# Nanobody replacements against 3-deoxy-manno-octulosonate cytidylyltransferase

The target is 3-deoxy-manno-octulosonate cytidylyltransferase from Thermodesulfobacteriota.

Target sequence: MSNFPECHGIIPARYESSRFPGKPLAEIMGKPMFWHVHDRASRCPHLKSVTLATDDVRIREAAEAHGVPVVMTSAVHRSGTDRVLEAARTLGLDNDAVVVNIQGDEPCLEPAMLTDLLTPFASPRVRVATLATAMGYEDAQSPDRVKVVRAANGRALYFSRALVPHDRDEKVHGFLLHIGLYAFRMEALQRFGELDPSPLEQREKLEQLRLLEDGIDIYVTETTHTCHGVDRPEDLEKAKQILENT

Starting nanobody, numbered sequentially: QVQLVESGGGLVQTGDSLRLSCAASGRTLSIFAMGWFRQAPGKERELVAAIIGKAGITYYADFAKGRFTISRDNAKNMLYLRMSSLKPEDTAVYYCAASKFIFRLNEPSSYDYWGQGTQVTVSS

Structure prediction before any mutation:
Amino acid sequence: MSNFPECHGIIPARYESSRFPGKPLAEIMGKPMFWHVHDRASRCPHLKSVTLATDDVRIREAAEAHGVPVVMTSAVHRSGTDRVLEAARTLGLDNDAVVVNIQGDEPCLEPAMLTDLLTPFASPRVRVATLATAMGYEDAQSPDRVKVVRAANGRALYFSRALVPHDRDEKVHGFLLHIGLYAFRMEALQRFGELDPSPLEQREKLEQLRLLEDGIDIYVTETTHTCHGVDRPEDLEKAKQILENT
Amino acid sequence: QVQLVESGGGLVQTGDSLRLSCAASGRTLSIFAMGWFRQAPGKERELVAAIIGKAGITYYADFAKGRFTISRDNAKNMLYLRMSSLKPEDTAVYYCAASKFIFRLNEPSSYDYWGQGTQVTVSS
Repeated sequence: MSNFPECHGIIPARYESSRFPGKPLAEIMGKPMFWHVHDRASRCPHLKSVTLATDDVRIREAAEAHGVPVVMTSAVHRSGTDRVLEAARTLGLDNDAVVVNIQGDEPCLEPAMLTDLLTPFASPRVRVATLATAMGYEDAQSPDRVKVVRAANGRALYFSRALVPHDRDEKVHGFLLHIGLYAFRMEALQRFGELDPSPLEQREKLEQLRLLEDGIDIYVTETTHTCHGVDRPEDLEKAKQILENT
Repeated sequence: QVQLVESGGGLVQTGDSLRLSCAASGRTLSIFAMGWFRQAPGKERELVAAIIGKAGITYYADFAKGRFTISRDNAKNMLYLRMSSLKPEDTAVYYCAASKFIFRLNEPSSYDYWGQGTQVTVSS
């Protein structure tokens, strides 16, 4: 506890979306989607703060009306990670602080997922962490699902859209589906922002491979929790049903 | 432990300006957020302004925007609230608050430490 780093959640939120313009402001049970993400994240006992990062005044004004901390960030960011880095720098977080990139379209976020994500940072060796969940053989064959192979200590060996690892006996279980939720020490997040896209990253379309190719270890914790994101307006009703039952 | 002591309150007339100060002492390095709240008679405490992080990102209640300025002097461990264009409805006890953790800026329960308050009275 006394040696555990300060952890901060940052929720990137932009207004523009091809499938769901204004998504962060879409209401679920009378509250904006960003409010639900913030509320769920705030229940994680390891976080010291949760801050919304946006480029849109309408989102800022709504956040202020609900008392949600918000920082304005550049409109030209092409990734949520770059927006999170700008927000973390604006907050003045120490190099040793841990930053969680919390997706703004996950109103049903389980706080326990954040605990699973952050627990590895008790070790000073951990600079980047992510999650995975167990997955069956049939689903693991899909290239739309990212598989991760890890060492016994949780260190990621590789991420791929291909079926990995190869099971020579065709009886082995234990495929792991990567869950794209990340936490970074501030210094590692800054390094990530400095790196150019890598050849494996470009081939796989997997941004995290840039880190592996630079020799930055990524630690993977298995979680039993799942994500129920909102990508289209139709997804709002399912999110409402999940929140009503929690 | 953090201790907070407010000063600078008093009786002023409508249209006047006033600067409140808050001296922080103790384990101030653990503080992530500070704010000013006010409480009028018979009302709940309400956020006036807050400042978070090392960079000092500021937030204001709607009634404070354009009239009040929160600022901080880290070298002196001081928080300030400059109030201008004061109105009778600004009459309240003003409290300095601080927290190690911050999730909701406008909820008093989000703040760990509180001063005793300083009275501001704005006469017609």

All structures here are computed, so every effect on binding is a prediction, not a measurement.

## Trial 1: Ile102→Pro + Phe103→Asp

In the binder's CDR3 loop, Ile102 forms a backbone hydrogen bond with target Lys48. Phe103 hydrogen-bonds through its backbone to target His38 and packs against Ser42 and Leu47 through Val50.

From what the model says, this pair likely diminishes binding greatly, so the starting design remains the parent sequence. No reliable pose emerges. Proline may disrupt the backbone pairing, or aspartate may bury a charge, but the effects cannot be separated.

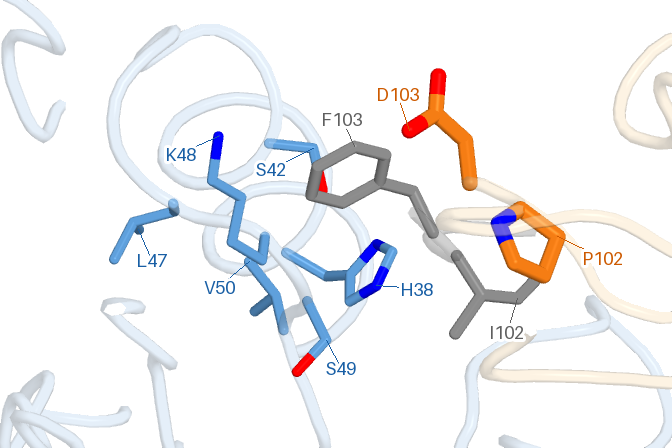
Ile102→Pro + Phe103→Asp near target His38, Ser42 and Lys48, with old side chains gray, new ones orange and target residues blue. Throughout, dashed lines are the polar contacts of just the one model drawn; a bond that most other predictions lack is treated as absent in the text.

## Trial 2: Ile52→Gly + Asn106→Tyr

Ile52 in CDR2 rests against target Leu91, and Asn106 in CDR3 against target Gly67.

As for these replacements, the binder ends up with much weaker predicted binding, and both are dropped. The model cannot place it confidently. Glycine might loosen CDR2, or tyrosine might crowd the target.

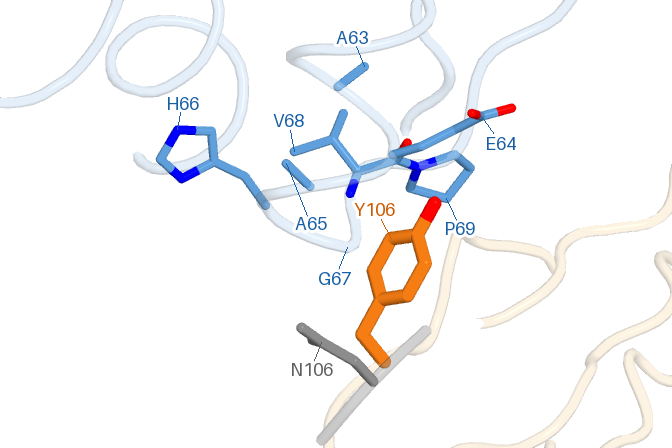
Asn106→Tyr, overlaid on the earlier pose, beside target Ala63 through Pro69.

## Trial 3: Arg104→Tyr

Arg104 in CDR3 lies against Trp35 and His38 of a target helix and forms a salt bridge with its Asp39.

With Arg104→Tyr, the predicted association seems to improve, and this becomes the parent sequence. Tyrosine keeps both packing partners and hydrogen-bonds to Asp39. A rigid ring probably suits these aromatic neighbors, while the hydroxyl stands in for the salt bridge.

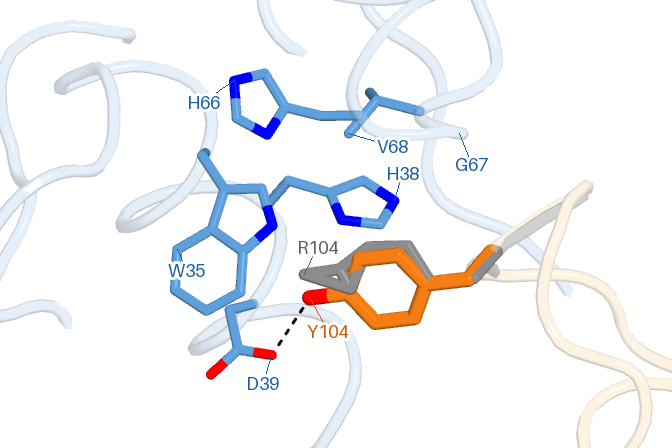
Arg104→Tyr near target Trp35, His38 and Asp39.

## Trial 4: Leu105→Thr

Leu105 in CDR3 makes a backbone hydrogen bond with Gly67 and packs against Pro69, both in a target loop.

I'd call Leu105→Thr a heavy loser for predicted binding, so leucine stays. The variant has no dependable pose. Short, polar threonine probably covers Pro69 poorly, and its branching near the backbone may disturb the hydrogen bond.

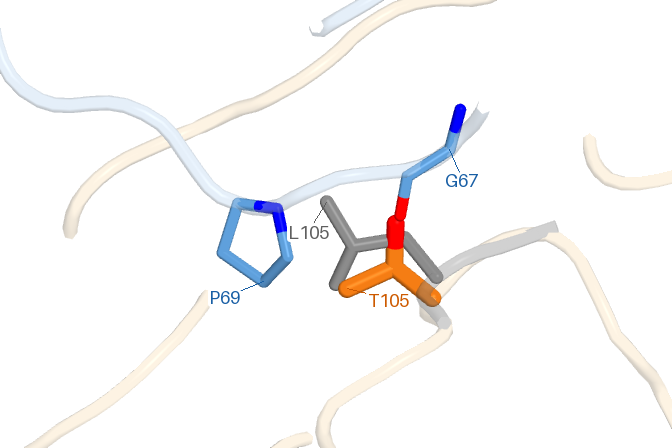
Leu105→Thr, overlaid on the earlier pose, with target Gly67 and Pro69.

## Trial 5: Phe32→Val

Phe32 in CDR1 sits against His8 and Ser49 on the target's strands.

From what the model says, Phe32→Val likely weakens binding sharply, and it is discarded. Valine only grazes target Lys48, apparently too short to reach the surface the ring covers.

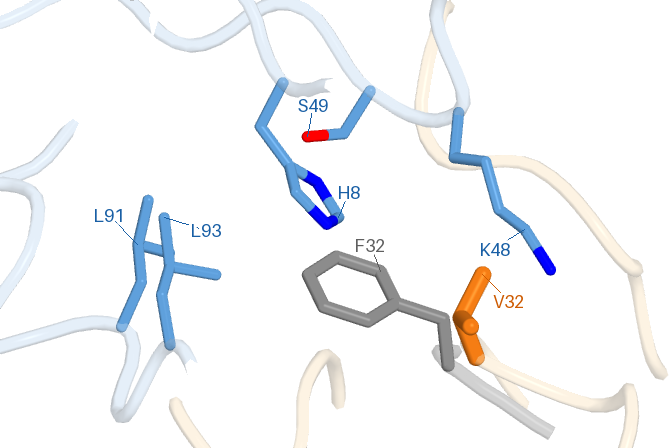
Phe32→Val near target His8, Lys48 and Ser49.

## Trial 6: Ile57→Tyr + Tyr104→Arg

Ile57 in CDR2 touches target Thr90 and Leu91. Binder Tyr104 contacts target Trp35, His38 and Asp39.

As for this pair, the binder ends up binding far worse in the model, and the parent sequence stands. Tyr57 packs against target Val71 and Thr90 and hydrogen-bonds to the Met72 backbone. Arg104 regains its salt bridge and touches Trp35, but loses His38. Undoing trial 3 probably accounts for some of the decline, leaving the effect of Tyr57 uncertain.

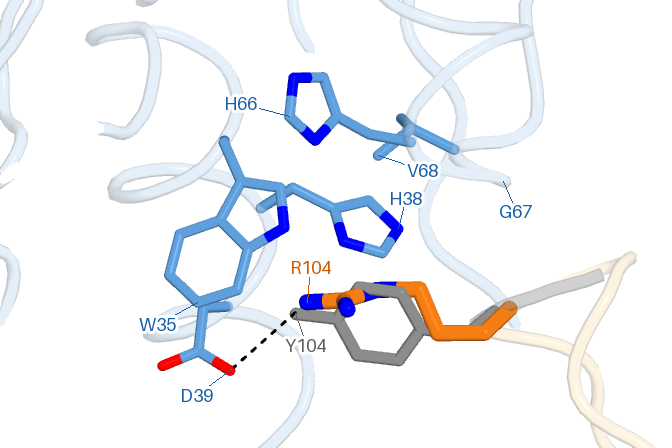
Tyr104→Arg near target Trp35, His38 and Asp39.

## Trial 7: Ala55→Val

Ala55 in CDR2 just brushes target Thr90 and Leu91.

With Ala55→Val, the predicted association seems to hold, and alanine is retained. Valine does pack against Thr90, but this small extra contact apparently adds little.

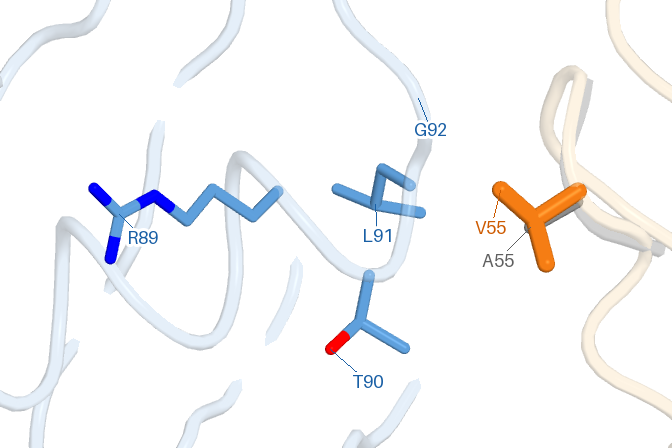
Ala55→Val beside target Arg89 through Gly92.

## Trial 8: Phe103→Thr + Leu105→Phe

Binder Phe103 covers target Ser42 and Leu47 through Val50, with a backbone hydrogen bond to His38. Binder Leu105 meets target Gly67 and Pro69.

I'd call this pair a winner for predicted binding, and both replacements enter the parent sequence. Thr103 keeps only His38 and Ser42, while Phe105 preserves the Gly67 hydrogen bond and spreads across target Glu64 and Gly67 through Pro69. Broader packing at 105 may outweigh the loss at 103, though neither replacement is tested alone.

Other contacts shift too. Binder Ala55, Phe101 and Ile102 gain packing against target Leu91, Leu47 and Ser49, respectively. Binder Ile52 loses Leu91, and Lys54 loses its backbone bond to Leu91 and its contact with Gly92.

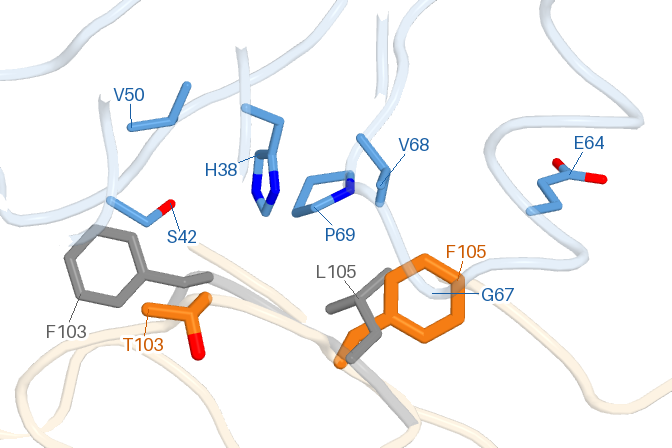
Phe103→Thr + Leu105→Phe near target His38, Ser42, Glu64 and Pro69.

## Trial 9: Ile31→Pro

Ile31 in CDR1 has no lasting contact with the target.

From what the model says, Ile31→Pro likely diminishes binding, so it is rejected. Proline makes no steady contact either. The cost may be indirect, through a change in the loop that positions binder Phe32.

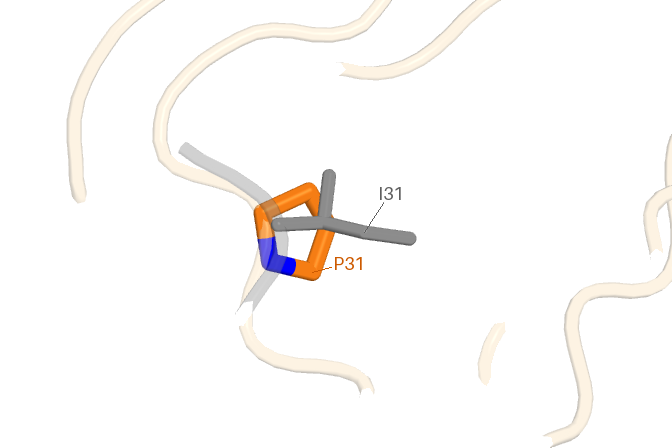
Ile31→Pro, with no target residue close enough to draw.

## Trial 10: Phe101→Lys

Phe101 in CDR3 packs against target Leu47 and Lys48.

As for Phe101→Lys, the binder ends up with better predicted binding, and lysine joins the parent sequence. It keeps only the Lys48 contact, so the contacts do not explain the gain. Its amine might suit nearby backbone carbonyls on the target.

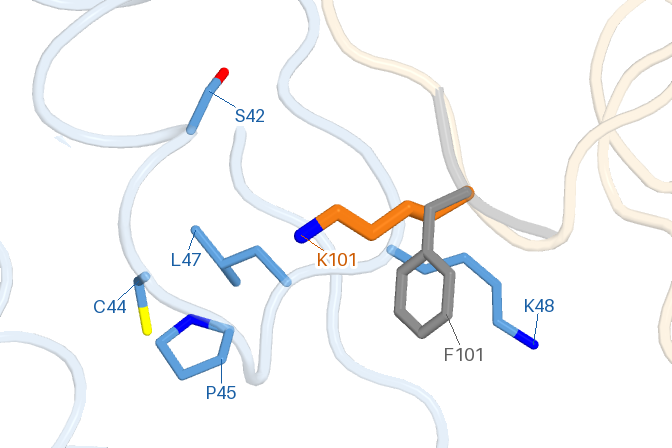
Phe101→Lys near target Ser42, Cys44, Leu47 and Lys48.

## Trial 11: Tyr59→Arg + Lys101→Gln

Tyr59 in CDR2 packs against target Pro69 and Val70 and hydrogen-bonds to the Val70 backbone. Binder Lys101 touches target Lys48.

With this pair, the predicted association seems to deteriorate severely, and neither replacement is kept. No trustworthy pose is found. Losing the tyrosine's ring and hydroxyl is a plausible cause, but removing the charge at 101 could also contribute.

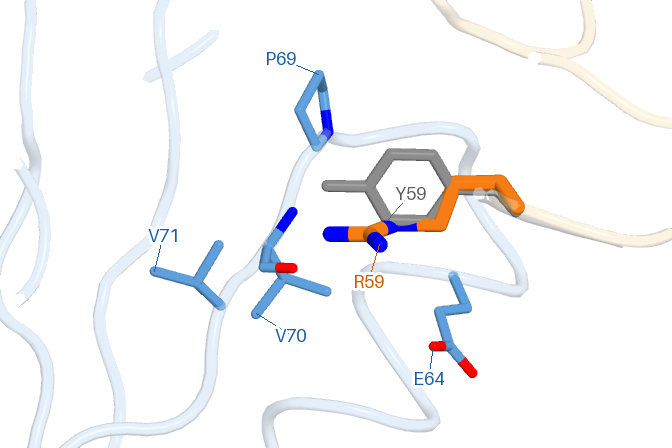
Tyr59→Arg, overlaid on the earlier pose, near target Glu64 and Pro69 through Val71.

## Trial 12: Lys101→Glu

Binder Lys101 again starts out against target Lys48.

I'd call Lys101→Glu a major loser for predicted binding, and lysine stays. Glutamate still touches Lys48, and binder Ile57 gains target Thr90, so contacts give no explanation. Pairing opposite charges with Lys48 would suggest the reverse outcome. Perhaps the surrounding carbonyl oxygens tolerate phenylalanine, welcome lysine and repel an acid.

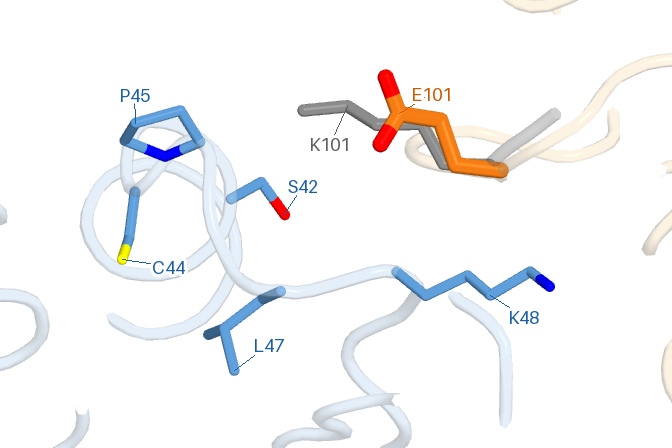
Lys101→Glu near target Ser42, Cys44, Leu47 and Lys48.

## Trial 13: Tyr104→Pro

Binder Tyr104 now hydrogen-bonds to target Trp35 and Asp39 and packs against Trp35, His38 and Val68.

From what the model says, Tyr104→Pro likely reduces binding, so tyrosine remains. Proline touches only target Gly67, and binder Thr103 trades its backbone hydrogen bond to His38 for simple packing. Proline presumably lacks the reach and the polar tip needed to engage this helix.

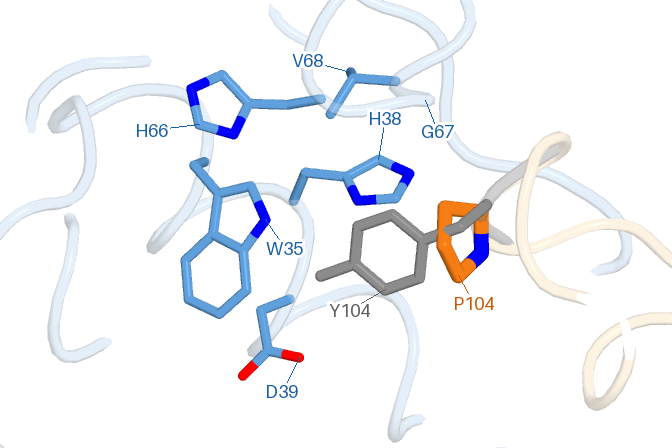
Tyr104→Pro near target Trp35, His38, Asp39 and Gly67.

## Trial 14: Phe32→Tyr

In the current parent sequence, Phe32 packs against target His8, Lys48 and Ser49.

As for Phe32→Tyr, the binder ends up binding about as well as before in the model, and phenylalanine is kept. Tyrosine preserves the same packing, although binder Tyr104 loses its hydrogen bond to target Trp35. The ring seems to do the work, with no evident benefit from the hydroxyl.

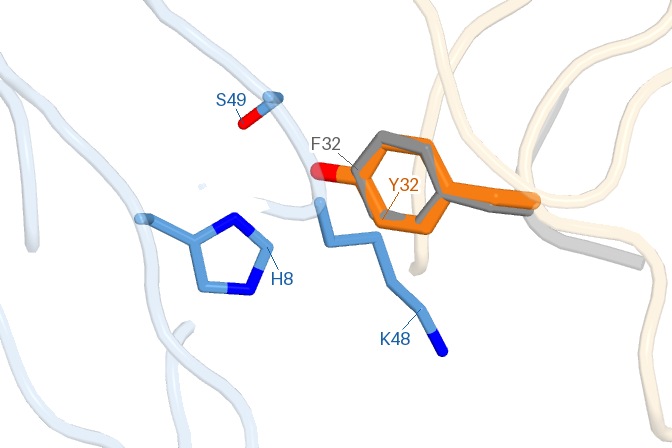
Phe32→Tyr with target His8, Lys48 and Ser49.

## Trial 15: Phe32→Pro

This replacement removes the same binder ring from target His8, Lys48 and Ser49.

With Phe32→Pro, the predicted association seems to deteriorate, and the parent sequence is unchanged. Proline holds no steady contact. Binder Lys101 gains hydrogen bonds to the backbone of target Ser42, Cys44 and Leu47. However, binder Tyr59 loses its packing against Val70, Thr103 loses Ser42, and Tyr104 loses its hydrogen bond to Trp35. As with valine, the missing ring is the likely problem.

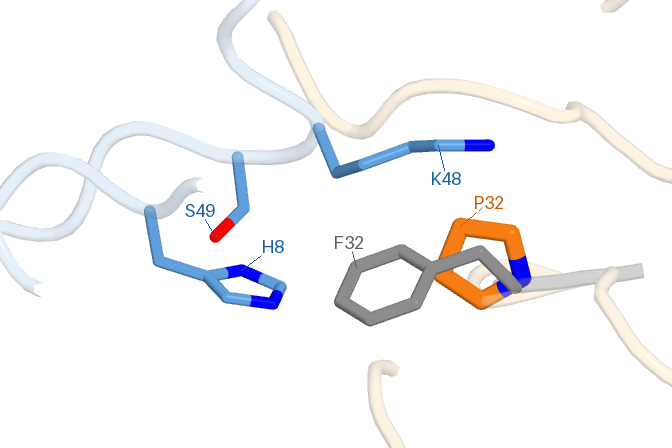
Phe32→Pro with target His8, Lys48 and Ser49.

## The best design and what the target favors

The best design comes from trial 10 and carries Phe101→Lys + Phe103→Thr + Arg104→Tyr + Leu105→Phe. Its interface is confidently modeled, and its predicted binding is far better than the starting design's.

Final sequence: QVQLVESGGGLVQTGDSLRLSCAASGRTLSIFAMGWFRQAPGKERELVAAIIGKAGITYYADFAKGRFTISRDNAKNMLYLRMSSLKPEDTAVYYCAASKKITYFNEPSSYDYWGQGTQVTVSS

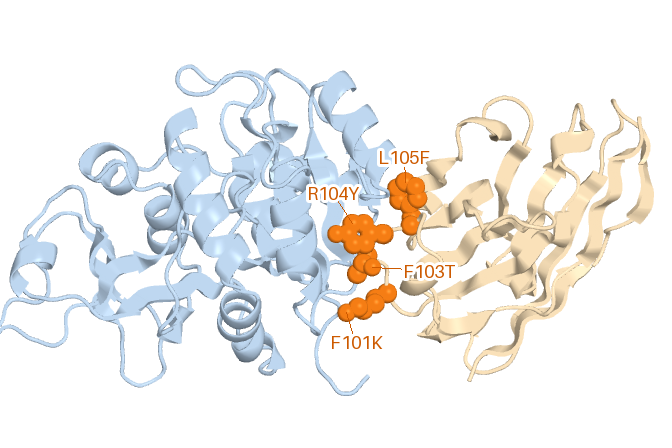
The final complex, with the target pale blue, the binder pale orange and the side chains that differ from the start as orange spheres.

The predictions favor an interface centered on CDR3. Binder position 104 prefers tyrosine, with its ring against target Trp35 and His38 and a hydrogen bond to Asp39. Position 105 suits a large hydrophobic side chain over target Pro69, and phenylalanine there works alongside threonine at 103. Position 101 favors lysine, for uncertain reasons. Backbone hydrogen bonds from binder 102, 103 and 105 to target Lys48, His38 and Gly67 persist from start to finish.

Outside CDR3, the predictions favor an aromatic ring at binder 32, against target His8 and Ser49. Binder Tyr59 keeps its hold on target Pro69 and Val70, though it is never replaced alone. Binder Lys54 and framework Lys65 retain untested salt bridges to target Asp94 and Glu64.

The model argues against glutamate at binder 101, threonine at 105, valine at 32, and proline at 31, 32 or 104.